Designing a minibinder against nucleoside hydrolase

This site on nucleoside hydrolase poses a mixed chemical problem. An exposed strand offers backbone groups for hydrogen bonding, while the side chains around it range from nonpolar to charged. A binder has to cover the nonpolar surface without leaving polar groups cut off from both water and partners. All structures and outcomes described here are computed rather than measured.

Target sequence: MSKKPFHKHEESDVEVTFIDGEVKVYRITAGVSVGGYLAREAGESGILSLWNAQESTAIPIAHIREWKIKPVQPVQEEASA

Starting binder sequence: ESFIERAIRDLGIDPYNPLMTAAEMRALAKRVIGYAAKNGDDPNLRPAYITIIPPKASPYSSEPPRMEINIRWVRKQ

Predicted complex (target, then binder):
Amino acid sequence: MSKKPFHKHEESDVEVTFIDGEVKVYRITAGVSVGGYLAREAGESGILSLWNAQESTAIPIAHIREWKIKPVQPVQEEASA
Amino acid sequence: ESFIERAIRDLGIDPYNPLMTAAEMRALAKRVIGYAAKNGDDPNLRPAYITIIPPKASPYSSEPPRMEINIRWVRKQ
Repeated sequence: MSKKPFHKHEESDVEVTFIDGEVKVYRITAGVSVGGYLAREAGESGILSLWNAQESTAIPIAHIREWKIKPVQPVQEEASA
Repeated sequence: ESFIERAIRDLGIDPYNPLMTAAEMRALAKRVIGYAAKNGDDPNLRPAYITIIPPKASPYSSEPPRMEINIRWVRKQ
């Protein structure tokens, strides 16, 4: 059995709203199905860990008001959100 | 000097290592944020997040590429 990422080349956007109201979007190299893994890891470690080929970001959940994960695909950026 | 240089020294980070896996980069980011929470220069600030960017070669420099570690500091409540 080999272990591989869910869907190769899938990406998602994780929108993080910080306690101070700032909103940032982090593109990650994983599909939206990783949301459950991220939520469990963040709850266990206290840190939301987001990564892609360009960078790795660690965010303590105490500084997060909310976060959500969205597909990247044909999002109509200016129309949808 | 800078907080980042101090963190690199105190955590034993090799900022020139181009061969870190994604798991290693994530583990490093967690170590740095923990260090920053305990050792920040300003007691009124806390680290909101840390981004680590692996070394990237530049066509305009023969110097070894160096990891970037960026910290967003926010005021405590």

The 77-residue binder lays its first strand alongside the target's, pairing the backbones of Ile50 and Ile52 with target Ala58 and Ser56. From that strand, Tyr49 rests against target Phe18, Lys24, Thr57 and Ile59, and the second helix brings Arg26, Lys30 and Ile33 to the interface. Each design is compared with the current lead, which at first is this starting sequence.

Replacing binder Ile50 with Tyr and Pro54 with Ser is predicted to weaken binding. Ile50 pairs with target Ala58, whereas the loop residue Pro54 only grazes target Gln54. The variant cannot be placed reliably on the target. A bulky ring may crowd the paired strands, but the two effects cannot be separated.

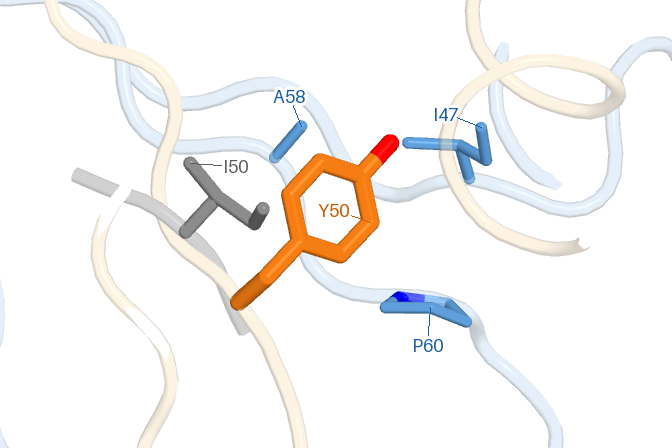
Binder Ile50 to Tyr, with the old side chain in gray, the new one in orange and target Ile47, Ala58 and Pro60 in blue. Dashes in these pictures mark polar contacts in a single prediction; the text counts only contacts that most of the models share.

Arg46 to Leu with Tyr49 to Gln, both in the binder's first strand, leaves predicted binding about the same. Leu46 still lies against target His63 but cannot keep arginine's hydrogen bond. Gln49 retains target Thr57 and Ile59, gives up Phe18 and Lys24, and hydrogen bonds to Tyr26. Elsewhere the binder gains some packing and loses the bond from its Arg26 to target Tyr37, so gains and losses may cancel.

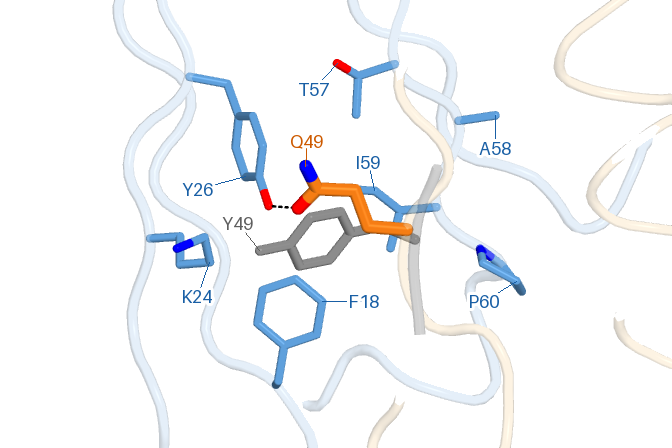
Binder Tyr49 to Gln, among target Phe18, Lys24, Tyr26, Thr57 and Ile59.

For Ile33 to Tyr, in the binder's second helix, the predicted effect is negative. Isoleucine sits against the nonpolar ring of target Pro60, and with tyrosine no dependable bound arrangement emerges. The longer, rigid side chain probably fits poorly between helix and target.

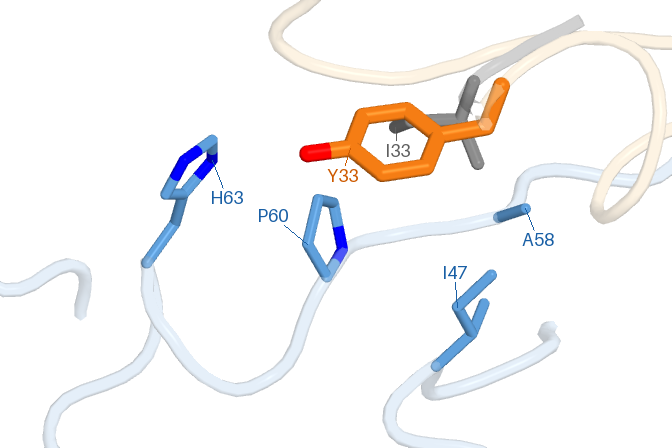
Binder Ile33 to Tyr, near target Ile47, Ala58, Pro60 and His63.

Combining binder Ala29 to Lys with Pro54 to Val makes little predicted difference. In the second helix, alanine scarcely reaches target Ala58, while lysine stretches along target residues 56 to 58 and hydrogen bonds to Ser49, Ser56 and the Thr57 backbone. Val54 stays as peripheral as proline. The cost of taking lysine's charge out of water may offset its new bonds.

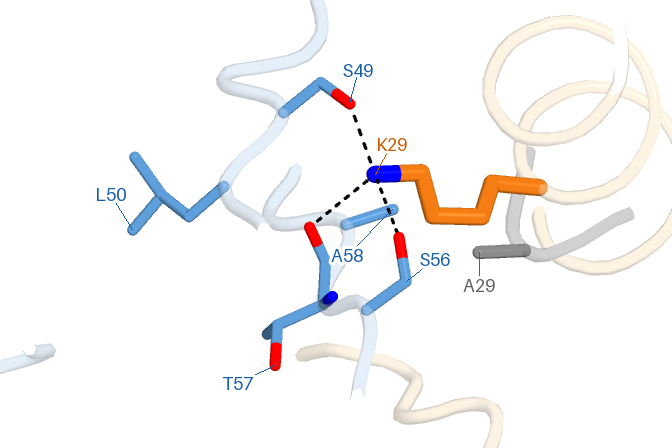
Binder Ala29 to Lys, beside target Ser49, Ser56, Thr57 and Ala58.

Ile50 to Val, in the binder's first strand, is predicted to boost binding greatly. Backbone pairing with target Ala58 persists, and binder Arg26 gains a hydrogen bond to target Ser49. Valine keeps the branched shape that suits a strand but is one carbon smaller, which may let the surfaces settle together, although the contacts alone do not explain so large a gain. This design becomes the current lead.

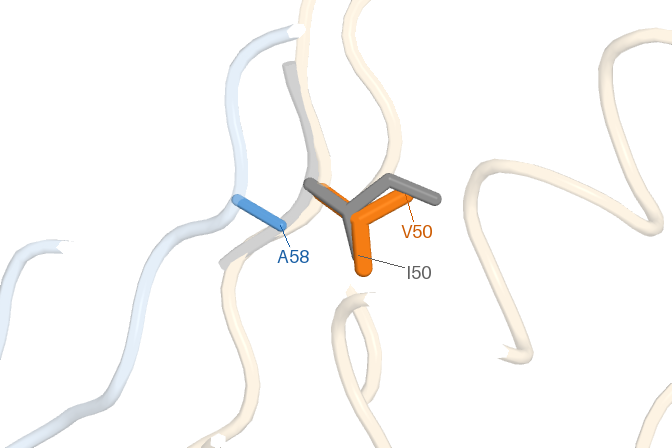
Binder Ile50 to Val, opposite target Ala58.

Binder Ile33 to Gly together with Ile53 to Lys has a strongly negative predicted effect. Glycine removes the side chain that meets target Pro60, while Ile53, in the first strand, only brushes target Gln54 and Glu55. The variant has no trustworthy modelled position, and this pair alone cannot show which replacement is responsible.

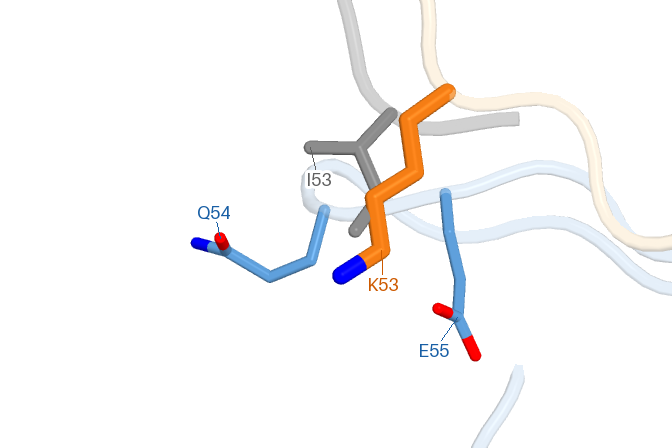
Binder Ile53 to Lys, next to target Gln54 and Glu55.

On its own, binder Ile33 to Gly is predicted to diminish binding sharply. The complex is again uncertain, so glycine is enough to do the damage without Lys53. Lost nonpolar contact with target Pro60 is a likely cause, and glycine's flexibility may also loosen the helix.

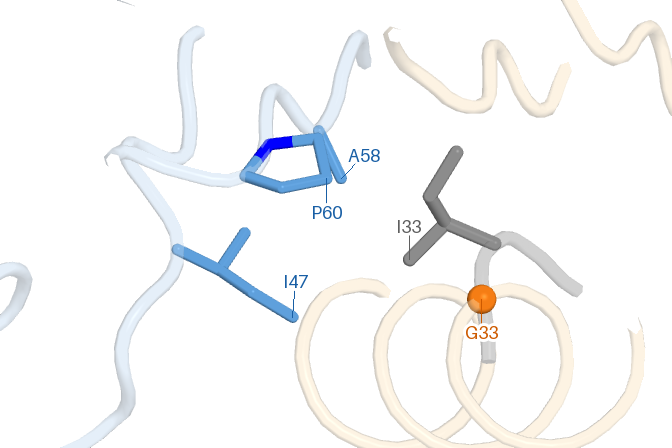
Binder Ile33 to Gly, facing target Ile47, Ala58 and Pro60.

In the binder's second strand, Val74 to Asn is predicted to weaken binding. Valine has only marginal contact with target His63, and asparagine with target Asp20, so the interface explains little. Asparagine is less suited to strands, and the cost may lie in the binder's own fold.

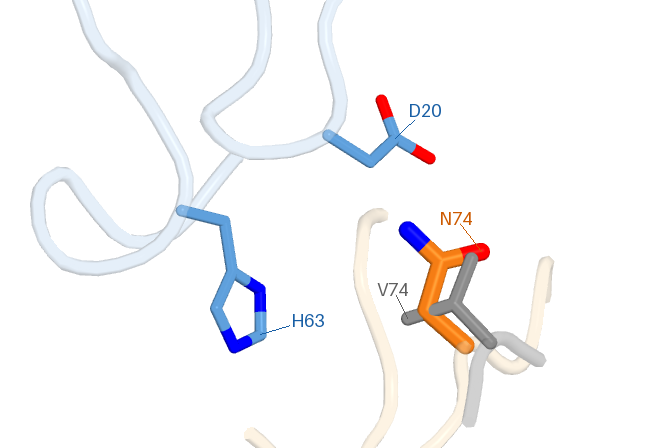
Binder Val74 to Asn, with target Asp20 and His63.

A design carrying Ile52 to His and Pro54 to His is predicted to bind far more weakly. Binder Ile52 pairs its backbone with target Ser56, and Pro54 lies in the loop just beyond. With the histidines, the binder finds no convincing placement. Losing a strand-favoring residue could fray the pairing, though neither replacement is tested alone.

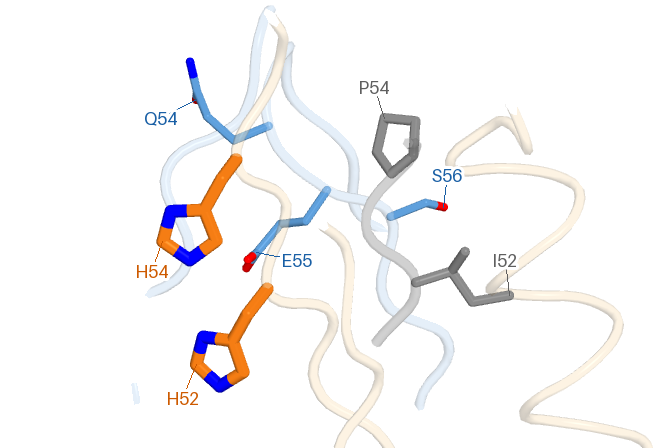
Binder Ile52 to His and Pro54 to His, laid onto the earlier design's pose beside target Gln54, Glu55 and Ser56.

The predicted effect of binder Ile33 to Trp with Gln77 to Tyr is strongly negative. Gln77, at the end of the chain, has no lasting contact with the target, whereas Ile33 meets target Pro60. The new contacts cannot be read with confidence. Crowding by tryptophan would agree with the tyrosine result at position 33, but Tyr77 may contribute.

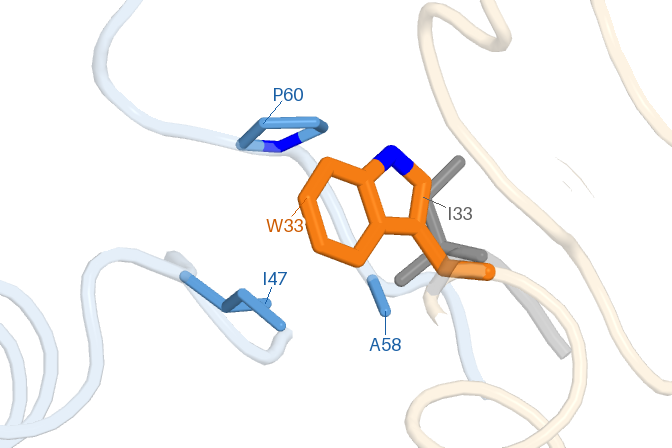
Binder Ile33 to Trp, near target Ile47, Ala58 and Pro60.

Arg26 to Leu, in the binder's second helix, is predicted to diminish binding. Arginine forms a salt bridge with target Glu41, hydrogen bonds to Ser49 and lies against Trp51. Leucine touches target Ser49, Trp51 and Ser56, but its side chain makes no polar bonds. Nonpolar contact apparently cannot make up for the charged tip.

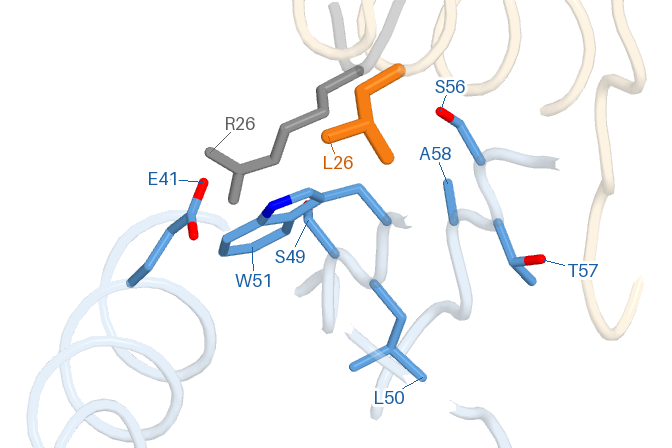
Binder Arg26 to Leu, among target Glu41, Ser49, Trp51 and Ser56.

Arg46 to Val, in the binder's first strand, is predicted to strengthen binding. Both residues rest against target His63, and in the current lead arginine makes no hydrogen bond there, so the contacts offer no clear reason. Valine may steady the strand while removing a flexible, unpaired charge. The current lead now carries Val46 and Val50.

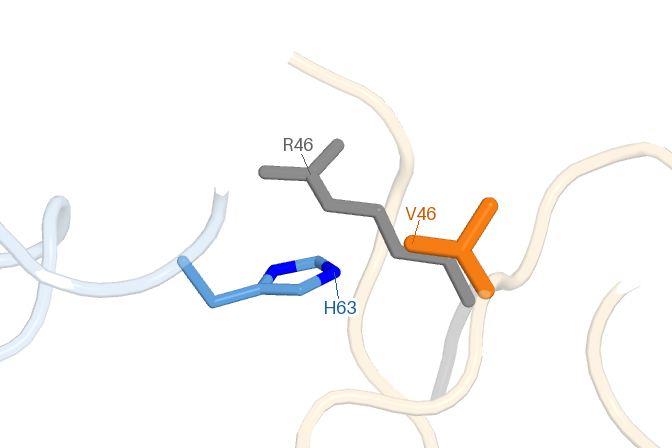
Binder Arg46 to Val, beside target His63.

Along the same binder strand, Ala48 to Leu is essentially neutral in the prediction. Alanine only skims the target, while leucine reaches target Phe18 and His63 and adds a backbone hydrogen bond to His63. Binder Val46 loses its own contact with that histidine, which may offset the gain. Ala48 stays in the current lead.

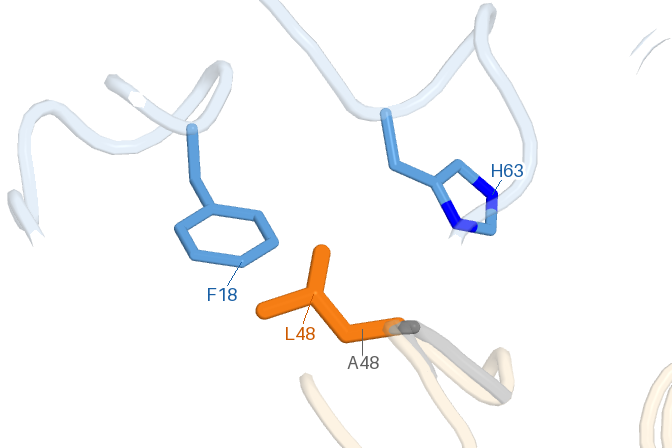
Binder Ala48 to Leu, with target Phe18 and His63.

With binder Tyr49 to Trp, predicted binding is about unchanged. Tryptophan covers target Phe18, Lys24 and Ile59 as tyrosine does, though it loses Thr57. One large aromatic ring system seems able to stand in for another here, and the current lead keeps tyrosine.

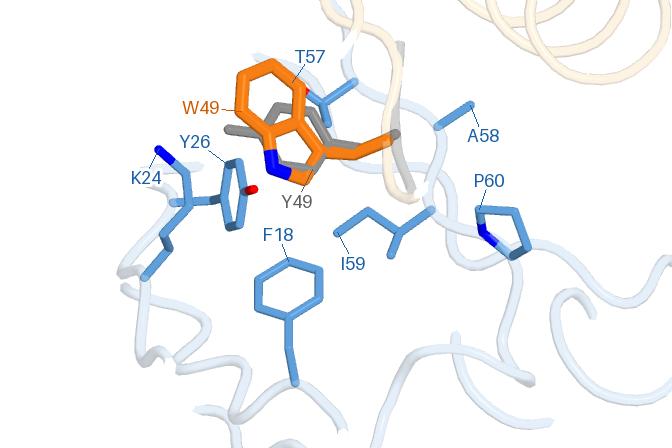
Binder Tyr49 to Trp, among target Phe18, Lys24, Thr57 and Ile59.

Gly40 to Pro, in a binder loop, has no appreciable predicted effect. Neither residue makes sustained contact with the target. A salt bridge appears between binder Arg72 and target Asp20 without evident benefit, and the replacement is not kept.

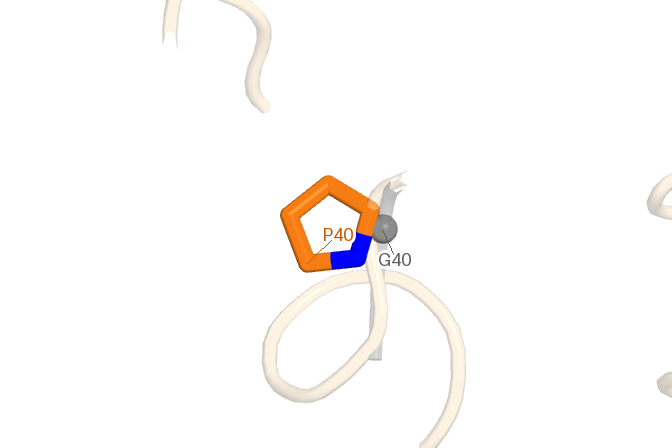
Binder Gly40 to Pro, with no target residue close enough to be drawn.

Binder Tyr49 to His is predicted to weaken binding severely. Tyrosine spans target Phe18, Lys24, Thr57 and Ile59, whereas the histidine variant has no well-defined bound position. Its smaller, more polar ring may cover this patch poorly. Size and polarity cannot be the whole explanation, since glutamine, which finds target Tyr26, is tolerated alongside Leu46 in an earlier design.

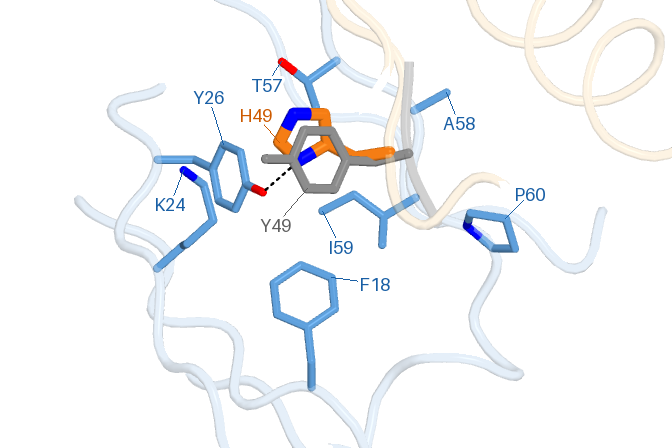
Binder Tyr49 to His, near target Phe18, Lys24, Tyr26, Thr57 and Ile59.

For binder Tyr49 to Leu, the predicted effect is large and negative. Leucine keeps target Phe18, Thr57 and Ile59 but misses Lys24. Farther away, binder Arg26 loses its bonds to target Glu41 and Ser49, and binder Val46 parts from target His63. Position 49 may help seat the whole binder by reaching toward target Lys24 or Tyr26, as tyrosine, tryptophan and glutamine do.

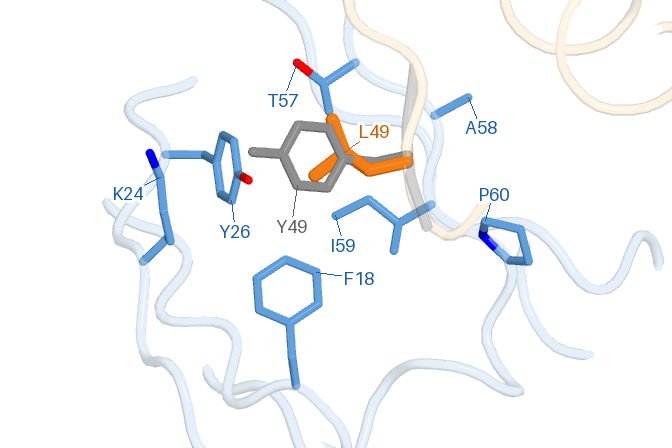
Binder Tyr49 to Leu, facing target Phe18, Lys24, Tyr26, Thr57 and Ile59.

Pairing binder Ile33 to Leu with Ala48 to Lys is predicted to boost binding. Leu33 lies against target Ile47, Ala58 and Pro60, just as isoleucine does in the current lead. Lys48 extends well beyond alanine, running along target Phe18 and His63 and forming salt bridges with Asp20 and Glu22, while binder Val46 loses contact with His63. Since leucine at position 48 makes similar nonpolar contacts without benefit, the charge pairing is a plausible cause, but neither replacement is isolated. Both are carried forward.

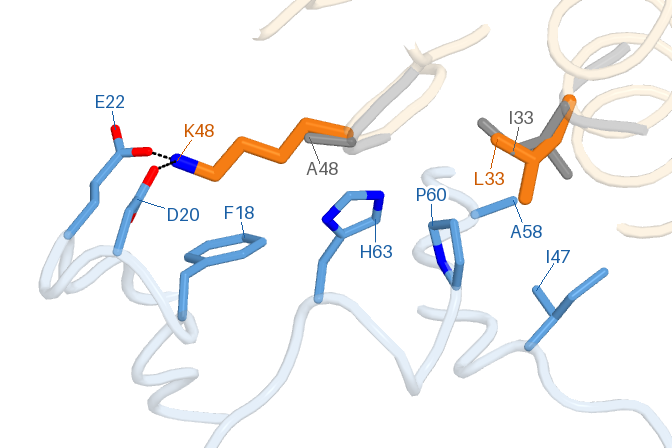
Binder Ala48 to Lys and Ile33 to Leu, with target Phe18, Asp20, Glu22, Ile47, Ala58, Pro60 and His63.

The best design overall combines Ile33 to Leu, Arg46 to Val, Ala48 to Lys and Ile50 to Val. It is predicted to bind far better than the start, and its interface is modelled with confidence.

Final binder sequence: ESFIERAIRDLGIDPYNPLMTAAEMRALAKRVLGYAAKNGDDPNLVPKYVTIIPPKASPYSSEPPRMEINIRWVRKQ

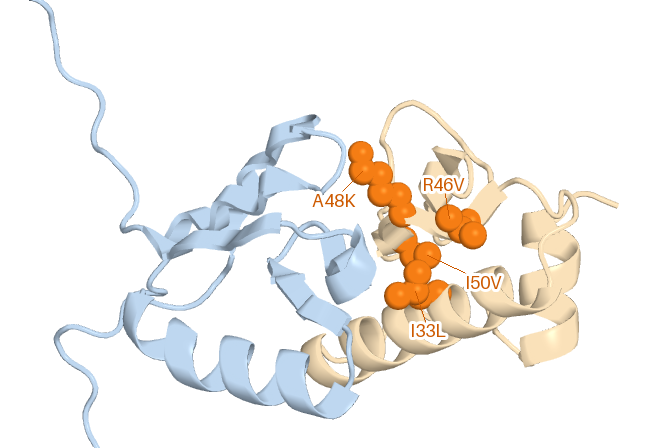
The whole final complex, with the target in pale blue, the binder in pale orange and the side chains that differ from the start as orange spheres.

Against this target, the predictions favor a binder strand that pairs with target Ala58 and Ser56 through compact, branched residues, with valine preferred to isoleucine at position 50 and isoleucine retained at 52. Along that strand they favor valine over arginine at 46 and a broad aromatic side chain at 49 to cover target Phe18, Lys24 and Ile59. Lysine at 48, tested only with Leu33, complements target Asp20 and Glu22. On the binder's helix, they favor a medium-sized aliphatic residue at 33 against target Pro60, and arginine at 26, which joins Lys30 in pairing with target Glu41.

The predictions argue against glycine or large rings at binder position 33, histidine or leucine at 49, leucine at 26 and asparagine at 74. Rings at 50 and 52 are also suspect, though tested only alongside other replacements. Extra contacts alone often leave predicted binding unchanged, so a side chain is best judged by how its size, charge and backbone preference together suit its position.